Engineer: The target is a flavodoxin-like domain-containing protein from Bilateria, possibly a single domain of it: MKSGSRNMIVFYGSQTGTAEEFAARLAKEATRYGMKAMVADPEECEMEDLPKLQEIENSLAVFCVATYGEGDPTDNAQEFFEWLNGGDADLSGLRYAVFGLGNKTYEHYNKVGIELDAKLEQLGAERVFELGIGDDDEK

The starting binder is a nanobody: EVQLQASGGGLVQAGGSLRLSCAASRSLSYFIILGWYRQAPGKQRELVASIYGRNYLNYPDSVKGRFAISRDNAENTVYLQMNSLKPEDTAVYYCNTLDRSLEEFWGQGTQVTVSS

Predicted complex (target, then binder):
């Protein structure tokens, strides 16, 4: 994960591109508000290094995740969720926000975002914005 | 509809302080980012403060240490405390928000004039 001058990283879990597009738009808007934002694919990152983000001054991790199939993480987020659910990470000092994407007409809509939001808090991270739940039908 | 009403501007001597207020027509928790911008005559509008969520703050170097953004969720109001004011802080100040759908909303400006 490149350190440089970036202090806000927007991770996406996306199967059809919707969450990736949302993440890109959010990062662009955040930059206009003075944040040094970048977008990251968790599959291409060493997500086991997530706890090290707290070493970056004024860091923020944002997660834009879709729920796929029968309530599953998207393919690009599978390994991250497996690592996270292993239960031994310490995320104290990490600030985060989660945006869940899903379709309200399905039984498991936004399950991944809801579970991620809860798990990050359980591991010690600090929520800075209440879980955002977007409906694909509403855009 | 989201409505933002900025107030608190006025004339102040250099070295003085002012507190701007921005009242929102709905809960502040609905907005991902709350911010203040300013625009002096003949200049581009520039950010002077922002909050992501509850407490993730950002300031440009030109105002860092002198300005403080804050929020009062019970009153649905965003504040900008401006201390150690300088003539170059003279501008129209605008509050601004970004909601969960990434839609941006602007308040009407309030004039701040700092005399030397």
């Amino acid at each position: 994960m490149k350190s440089g001058s970036r202090n806000m990283i927007v991770f996406y879990g996306s199967q059809t591109g919707t969450a990736e597009e949302f993440a890109a738009r959010l990062a662009k808007e955040a930059t206009r508000y003075g944040m040094k934002a970048m977008v990251a694919d968790p599959e291409e990152c060493e997500m086991e290094d997530l706890p090290k983000l707290q070493e970056i001054e004024n860091s923020l991790a944002v997660f834009c995740v879709a729920t796929y199939g029968e309530g599953d993480p998207t393919d690009n987020a599978q390994e991250f969720f497996e690592w996270l659910n292993g239960g031994d990470a310490d995320l104290s000092g990490l600030r985060y926000a989660v945006f869940g994407l899903g379709n309200k007409t399905y039984e498991h809509y936004n399950k991944v975002g809801i579970e991620l939001d809860a798990k990050l808090e359980q591991l010690g991270a600090e929520r800075v914005f209440e879980l955002g739940i977007g409906d694909d039908d509403e855009k | 509809e989201v409505q933002l009403q900025a107030s608190g501007g006025g004339l102040v001597q250099a070295g003085g302080s002012l507190r701007l207020s921005c009242a929102a027509s709905r809960s502040l928790s609905y907005f991902i980012i709350l911010g203040w911008y300013r625009q002096a005559p003949g200049k581009q509008r520039e950010l002077v403060a922002s909050i992501y969520g509850r407490n993730y703050l950002n300031y440009p170097d030109s105002v860092k240490g002198r300005f403080a953004i804050s929020r009062d969720n019970a009153e649905n109001t965003v504040y900008l405390q401006m201390n150690s004011l300088k003539p170059e802080d003279t501008a129209v100040y605008y509050c601004n928000t970004l909601d969960r759908s990434l839609e941006e909303f602007w308040g009407q400006g309030t004039q701040v004039t700092v005399s030397s």

With residues numbered sequentially along each chain, how does it sit?

Analyst: The structures here are modelled, and every effect on binding is a prediction rather than a measurement. Binder Ile33, Tyr37, Leu47, Ser50 and Asn96 gather around Tyr33 on a target helix. In CDR2, Tyr52 lies against target Met8, Met35, Leu60 and Val128, while Arg54 forms a salt bridge with target Glu126. In CDR3, Leu102 rests on target Phe22, Arg25 and Leu26.

Engineer: Might the variant with binder changes Ser50→Val and Asn55→Tyr be expected to bind more poorly?

Analyst: Yes, far poorer binding is expected, so the starting design remains our reference. Binder Ser50 hydrogen-bonds to the backbone of target Tyr33, and binder Asn55 to target Glu126. Valine lacks the hydroxyl and tyrosine is much longer than asparagine, so both bonds may suffer, but the variant has no reliable pose to inspect.

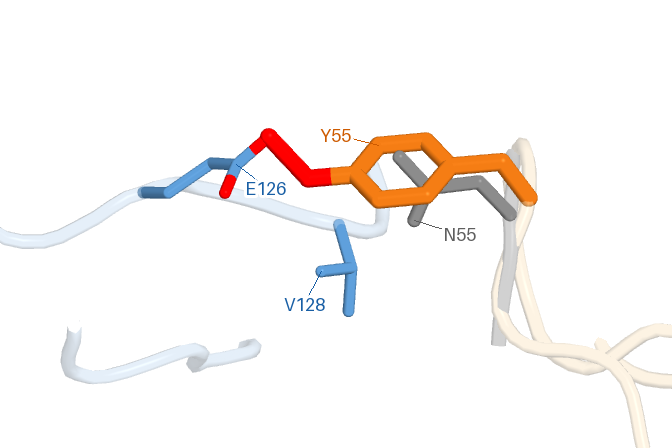
Asn55→Tyr near target Glu126 and Val128, with the old side chain gray, the new one orange and target residues blue. Dashes in these pictures mark polar contacts in a single prediction; a bond that most other predictions lack is treated as absent in the text.

Engineer: What does Tyr52→Trp do to affinity?

Analyst: It raises predicted affinity, and this variant becomes the reference. Tryptophan keeps tyrosine's partners and adds target Leu26, Val62 and Phe99. Fuller coverage of this hydrophobic patch probably outweighs losses elsewhere, including binder Tyr56's hydrogen bond to target Asn7.

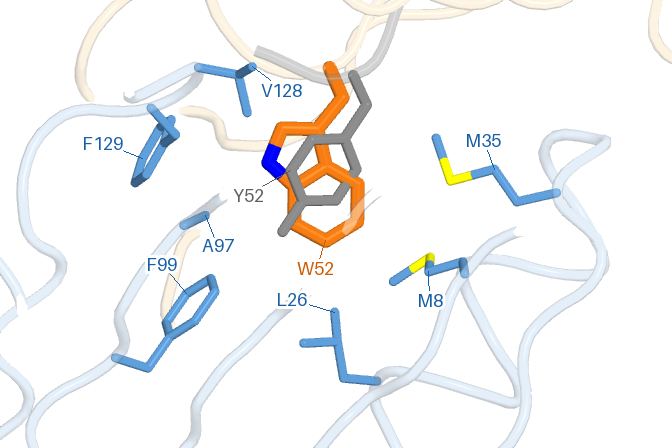
Tyr52→Trp among target Met8, Leu26, Met35 and Phe99.

Engineer: Is this binder improved by Gly53→Gln with Asn58→His?

Analyst: It appears so in the predictions, and both changes enter the reference. Where glycine only grazes the target, glutamine lies against target Phe129 and Glu130, hydrogen-bonding to the latter's backbone. Histidine keeps the contact with target Gly34 and adds Met35 and a hydrogen bond to the target's own Asn58. Binder Asn55 loses its bond to target Glu126. Either change could account for the net gain.

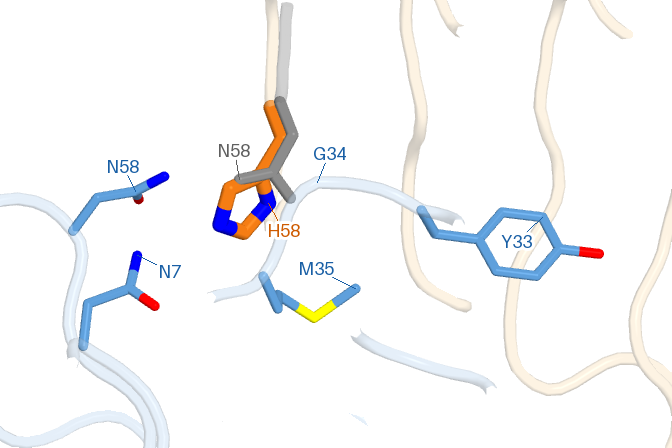
Binder Asn58→His beside target Gly34, Met35 and Asn58.

Engineer: True or false: a variant with Trp52→Asn, Gln53→Val, Arg54→Glu and His58→Val would outperform the reference.

Analyst: False, it is predicted to fall far short, and its placement is uncertain. Asparagine would take a large ring off the hydrophobic patch, and glutamate would reverse the charge that pairs with target Glu130 in the reference. Both are plausible causes, though the four changes cannot be separated.

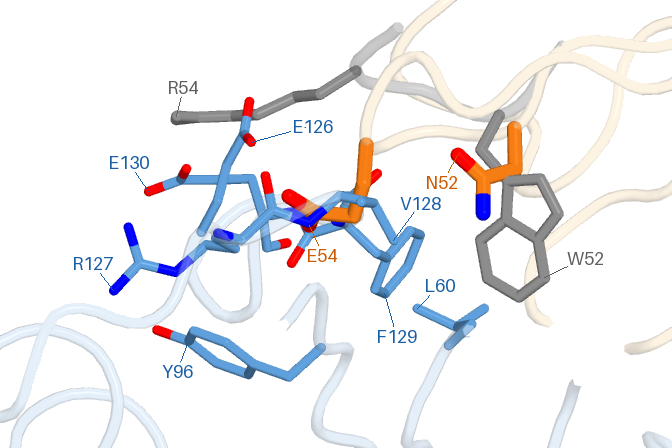
Trp52→Asn and Arg54→Glu laid onto the reference pose, near target Leu60, Val128 and Glu130.

Engineer: What would you expect from Ser29→Gly, Ile33→Val, Tyr56→Glu and Glu104→Asp together?

Analyst: Expect much weaker binding. Binder Tyr56 spreads across target Met35, Asn58, Ser59, Leu60, Arg95 and Val128, whereas glutamate offers only a salt bridge to Arg95. The shorter binder Asp104 still pairs with target Arg32 but loses the hydrogen bond to target Tyr33. Binder Val33 still touches that tyrosine, and position 29 has no stable contact either way. The lost aromatic surface is a likely contributor.

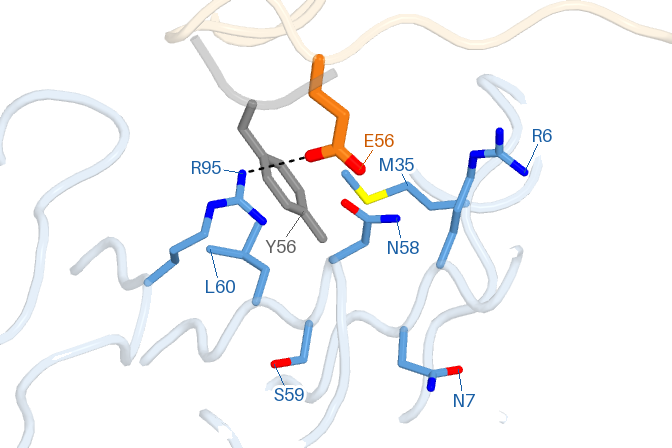
Tyr56→Glu near target Met35, Asn58, Leu60 and Arg95.

Engineer: Might Ser29→Gly alone be expected to weaken binding?

Analyst: No; predicted binding is similar, and the reference stands. Serine has no lasting contact, and glycine merely brushes target Ile133 and Gly134. That suggests the previous loss comes from among the other changes.

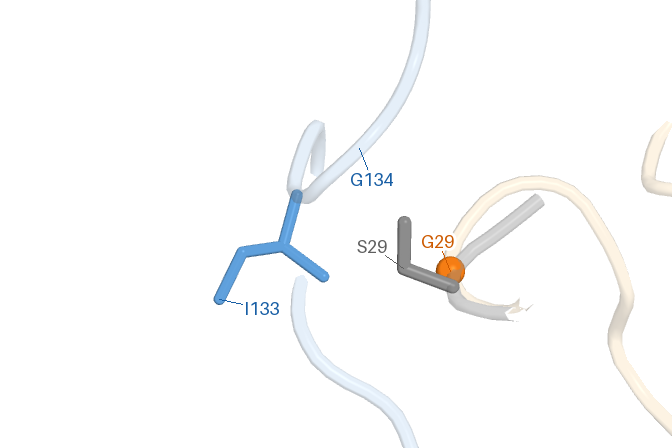
Ser29→Gly near target Ile133 and Gly134.

Engineer: What do Phe31→Trp, Ser50→Thr, Tyr56→Lys and Asn96→Phe do to affinity?

Analyst: They lower predicted affinity sharply, leaving no dependable pose. In the reference, binder Ser50 and Asn96 both hydrogen-bond to target Tyr33, while binder Phe31 hardly reaches target Phe129. Added bulk around Tyr33 could be responsible, as could giving up the broad packing of binder Tyr56.

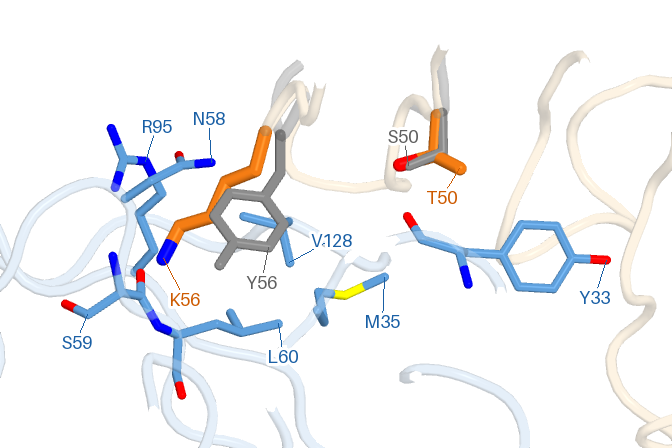
Tyr56→Lys and Ser50→Thr laid onto the reference pose, near target Tyr33, Met35 and Arg95.

Engineer: Is the binder improved by Leu102→His?

Analyst: It appears not; modelled binding worsens. Histidine keeps target Phe22 and Arg25 and gains a hydrogen bond to Glu29, but loses Leu26. The backbone of binder Ser101 also loses its bond to target Arg25. The new polar contact seems a poor trade for leucine's nonpolar fit against this helix.

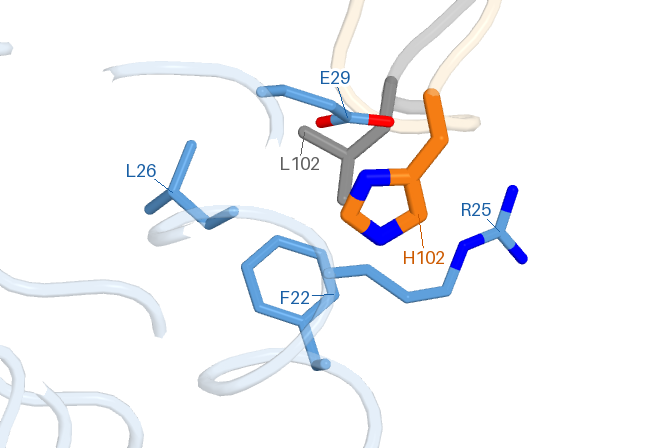
Leu102→His against target Phe22, Arg25, Leu26 and Glu29.

Engineer: True or false: combining Ile32→Val, Trp52→Phe, Gln53→Gly and Asn96→Ser would outperform the reference.

Analyst: True, it is predicted to bind better, and it becomes the reference. Phenylalanine stays on the hydrophobic patch, gaining target Ala97 and releasing Phe129. Valine retains target Phe99 and Phe129, and serine retains the hydrogen bond to target Tyr33. Glycine gives up glutamine's packing and hydrogen bond, while binder Arg54 switches its salt bridge from target Glu130 to Glu126 and binder Ile33 gains target Ala30 and Met35. Smaller side chains may let the surfaces settle together, but no single change can take the credit.

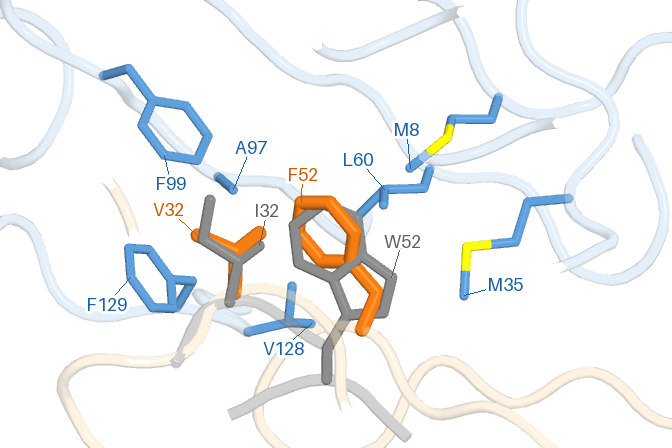
Trp52→Phe and Ile32→Val among target Met8, Ala97, Phe99 and Phe129.

Engineer: What would you expect if Arg26→Met were applied?

Analyst: Expect roughly unchanged binding, so the reference keeps arginine. It only skims target Asp137, and methionine finds no steady partner, so little seems to be at stake here.

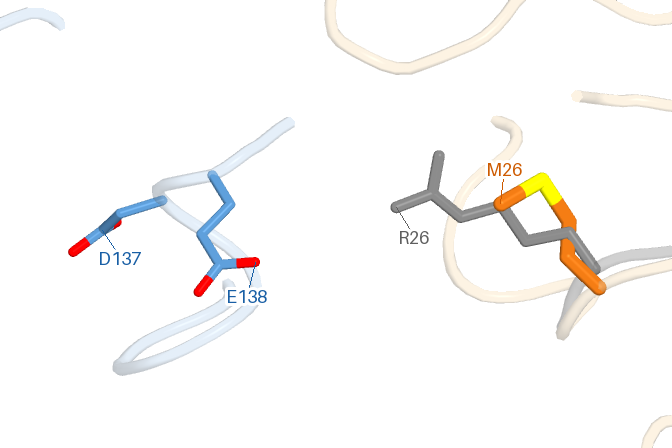
Arg26→Met near target Asp137 and Glu138.

Engineer: Might the Gly53→Lys variant bind more poorly?

Analyst: Yes, much poorer binding is expected. Lysine rests on target Phe129, which glycine scarcely touches, but binder Val32 loses that same partner. Binder Arg54 also loses its salt bridge to target Glu126 and its bond to the Arg127 backbone. Lysine apparently unsettles its neighbours, though size alone is an incomplete explanation, since an earlier reference accommodates glutamine here.

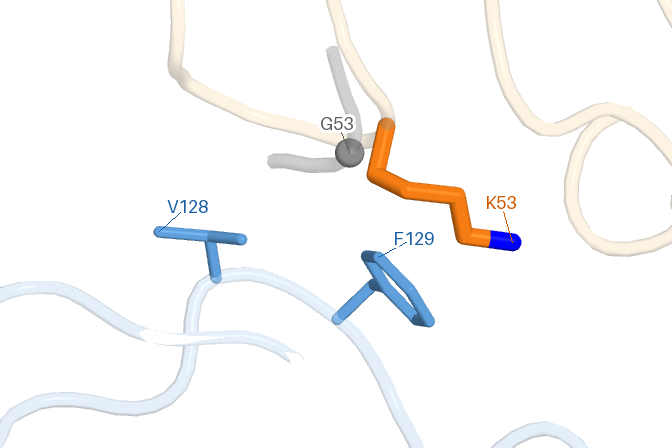
Gly53→Lys beside target Val128 and Phe129.

Engineer: What does Gly35→Tyr do to the binder's affinity?

Analyst: It lowers computed affinity greatly. The new ring meets target Tyr33, which glycine hardly reaches, but binder Tyr37 and Ser50 lose their hydrogen bonds to the target backbone at Arg32 and Tyr33. Glycine probably leaves the room this helix needs to come close.

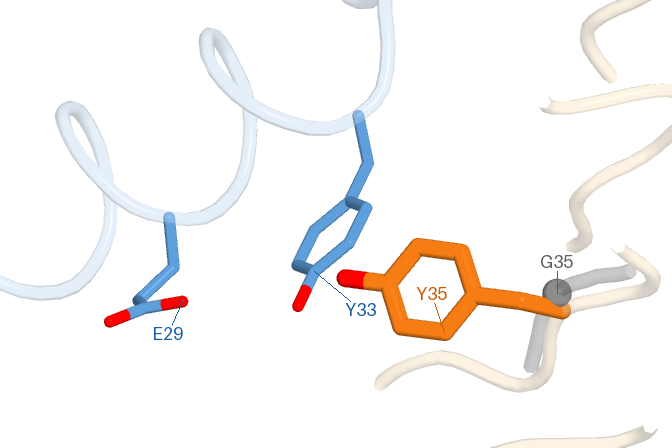
Gly35→Tyr beside target Glu29 and Tyr33.

Engineer: Is the binder improved by Arg54→Lys?

Analyst: It appears not; predicted binding holds steady, and arginine stays. Lysine preserves the salt bridge to target Glu126 and the backbone pairing with Val128. Arginine's extra bond to the backbone of target Arg127 seems dispensable when those remain.

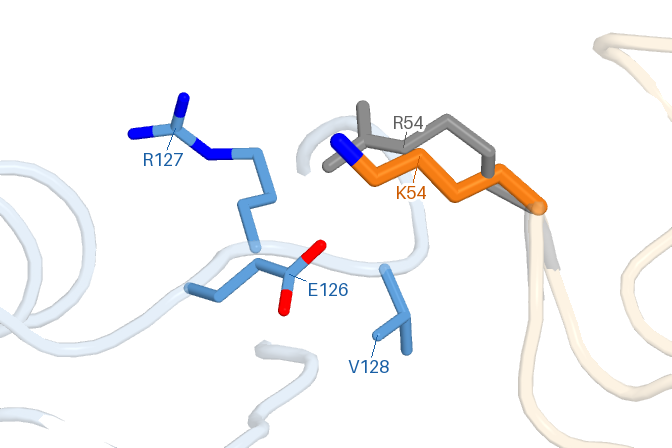
Arg54→Lys along target Glu126, Arg127 and Val128.

Engineer: True or false: Phe31→Gly with Gly53→Thr would outperform the reference.

Analyst: False, it is predicted to underperform by a wide margin. Binder position 31 loses only a faint contact with target Phe129, while threonine packs there and bonds to the backbone of target Val128. Elsewhere, however, binder Ile33, Tyr37 and Phe52 lose contacts with target Met35, Arg32 and Ala97, respectively. Either change might shift how the loops sit.

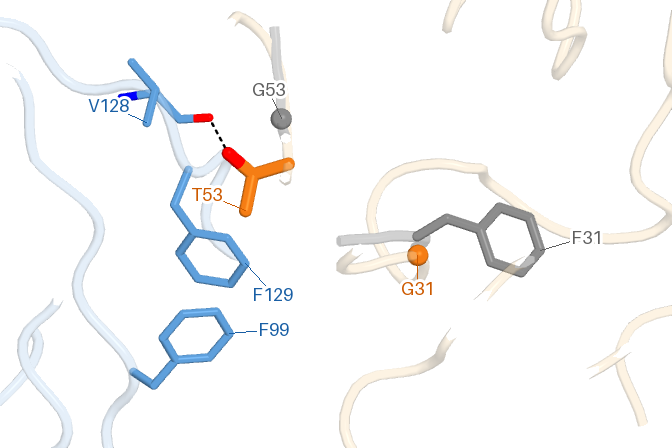
Gly53→Thr and Phe31→Gly near target Phe99, Val128 and Phe129.

Engineer: What would you expect from Val32→Tyr, Gly53→Phe, Ser96→His and Arg100→His?

Analyst: Expect far weaker binding, with no trustworthy placement. In the reference, binder Val32 and Gly53 sit by target Phe129, binder Ser96 bonds to target Tyr33, and binder Arg100 makes only glancing contacts. Putting rings at the three small positions may overcrowd the interface.

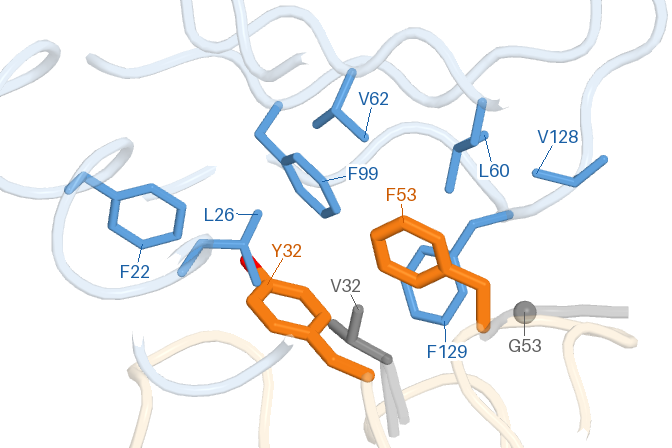
Gly53→Phe and Val32→Tyr laid onto the reference pose, near target Phe99, Val128 and Phe129.

Engineer: Might Gly35→Leu with Leu102→Phe be expected to bind more poorly?

Analyst: Yes, a large drop is predicted. Phenylalanine keeps the old partners on the target helix and adds Glu29. The new leucine meets target Tyr33, but binder Ile33 loses target Ala30 and Met35, and binder Tyr37 loses its bond to target Arg32. The resemblance to Gly35→Tyr suggests crowding, although neither change is isolated here.

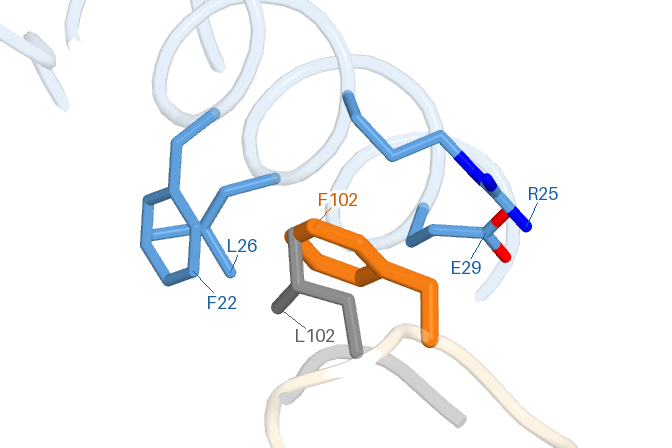
Leu102→Phe against target Phe22, Arg25, Leu26 and Glu29.

Engineer: What does Phe52→Arg do to affinity?

Analyst: It lowers predicted affinity steeply, and no convincing pose emerges. Phenylalanine sits among target Met8, Met35, Leu60, Ala97, Phe99 and Val128. These are all nonpolar, so burying a charge among them is probably costly.

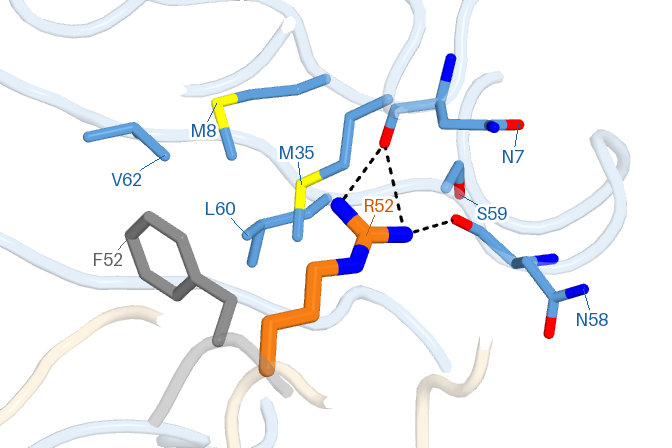
Phe52→Arg near target Met8, Met35, Leu60 and Val62.

Engineer: Which design comes out best overall?

Analyst: The one carrying Ile32→Val, Tyr52→Phe, Asn58→His and Asn96→Ser, which has a confidently modelled interface and is predicted to bind far better than the start: EVQLQASGGGLVQAGGSLRLSCAASRSLSYFVILGWYRQAPGKQRELVASIFGRNYLHYPDSVKGRFAISRDNAENTVYLQMNSLKPEDTAVYYCSTLDRSLEEFWGQGTQVTVSS

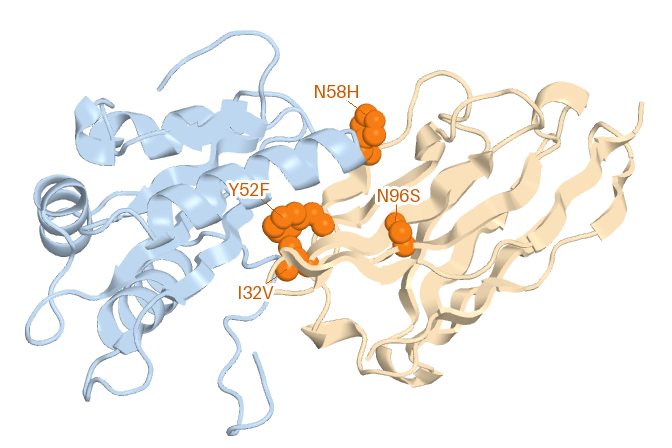
The final complex, with the target pale blue, the binder pale orange and side chains that differ from the start as orange spheres.

Engineer: So what does this target want from a binder?

Analyst: The predictions favor a hydrophobic ring at binder position 52, phenylalanine or tryptophan, on the target patch around Met8, Leu60 and Phe99. Alongside it, they favor the broad ring of binder Tyr56, a modest aliphatic residue at 32 and leucine at 102. Binder position 54 suits a positive charge facing target Glu126, with arginine and lysine about equal. Binder His58 belongs to an improving pair, though its own share is unknown.

Around target Tyr33, the predictions favor space and hydrogen bonds: glycine at binder position 35, small polar residues at 50 and 96, and binder Tyr37 and Glu104 holding target Arg32 and Tyr33. Glycine is also favored at binder position 53 in the final setting.

They argue against charge at binder positions 52 and 56, bulk at 35, lysine at 53 and histidine at 102. A new contact tends to be a poor bargain when it displaces the packing and hydrogen bonds around target Tyr33.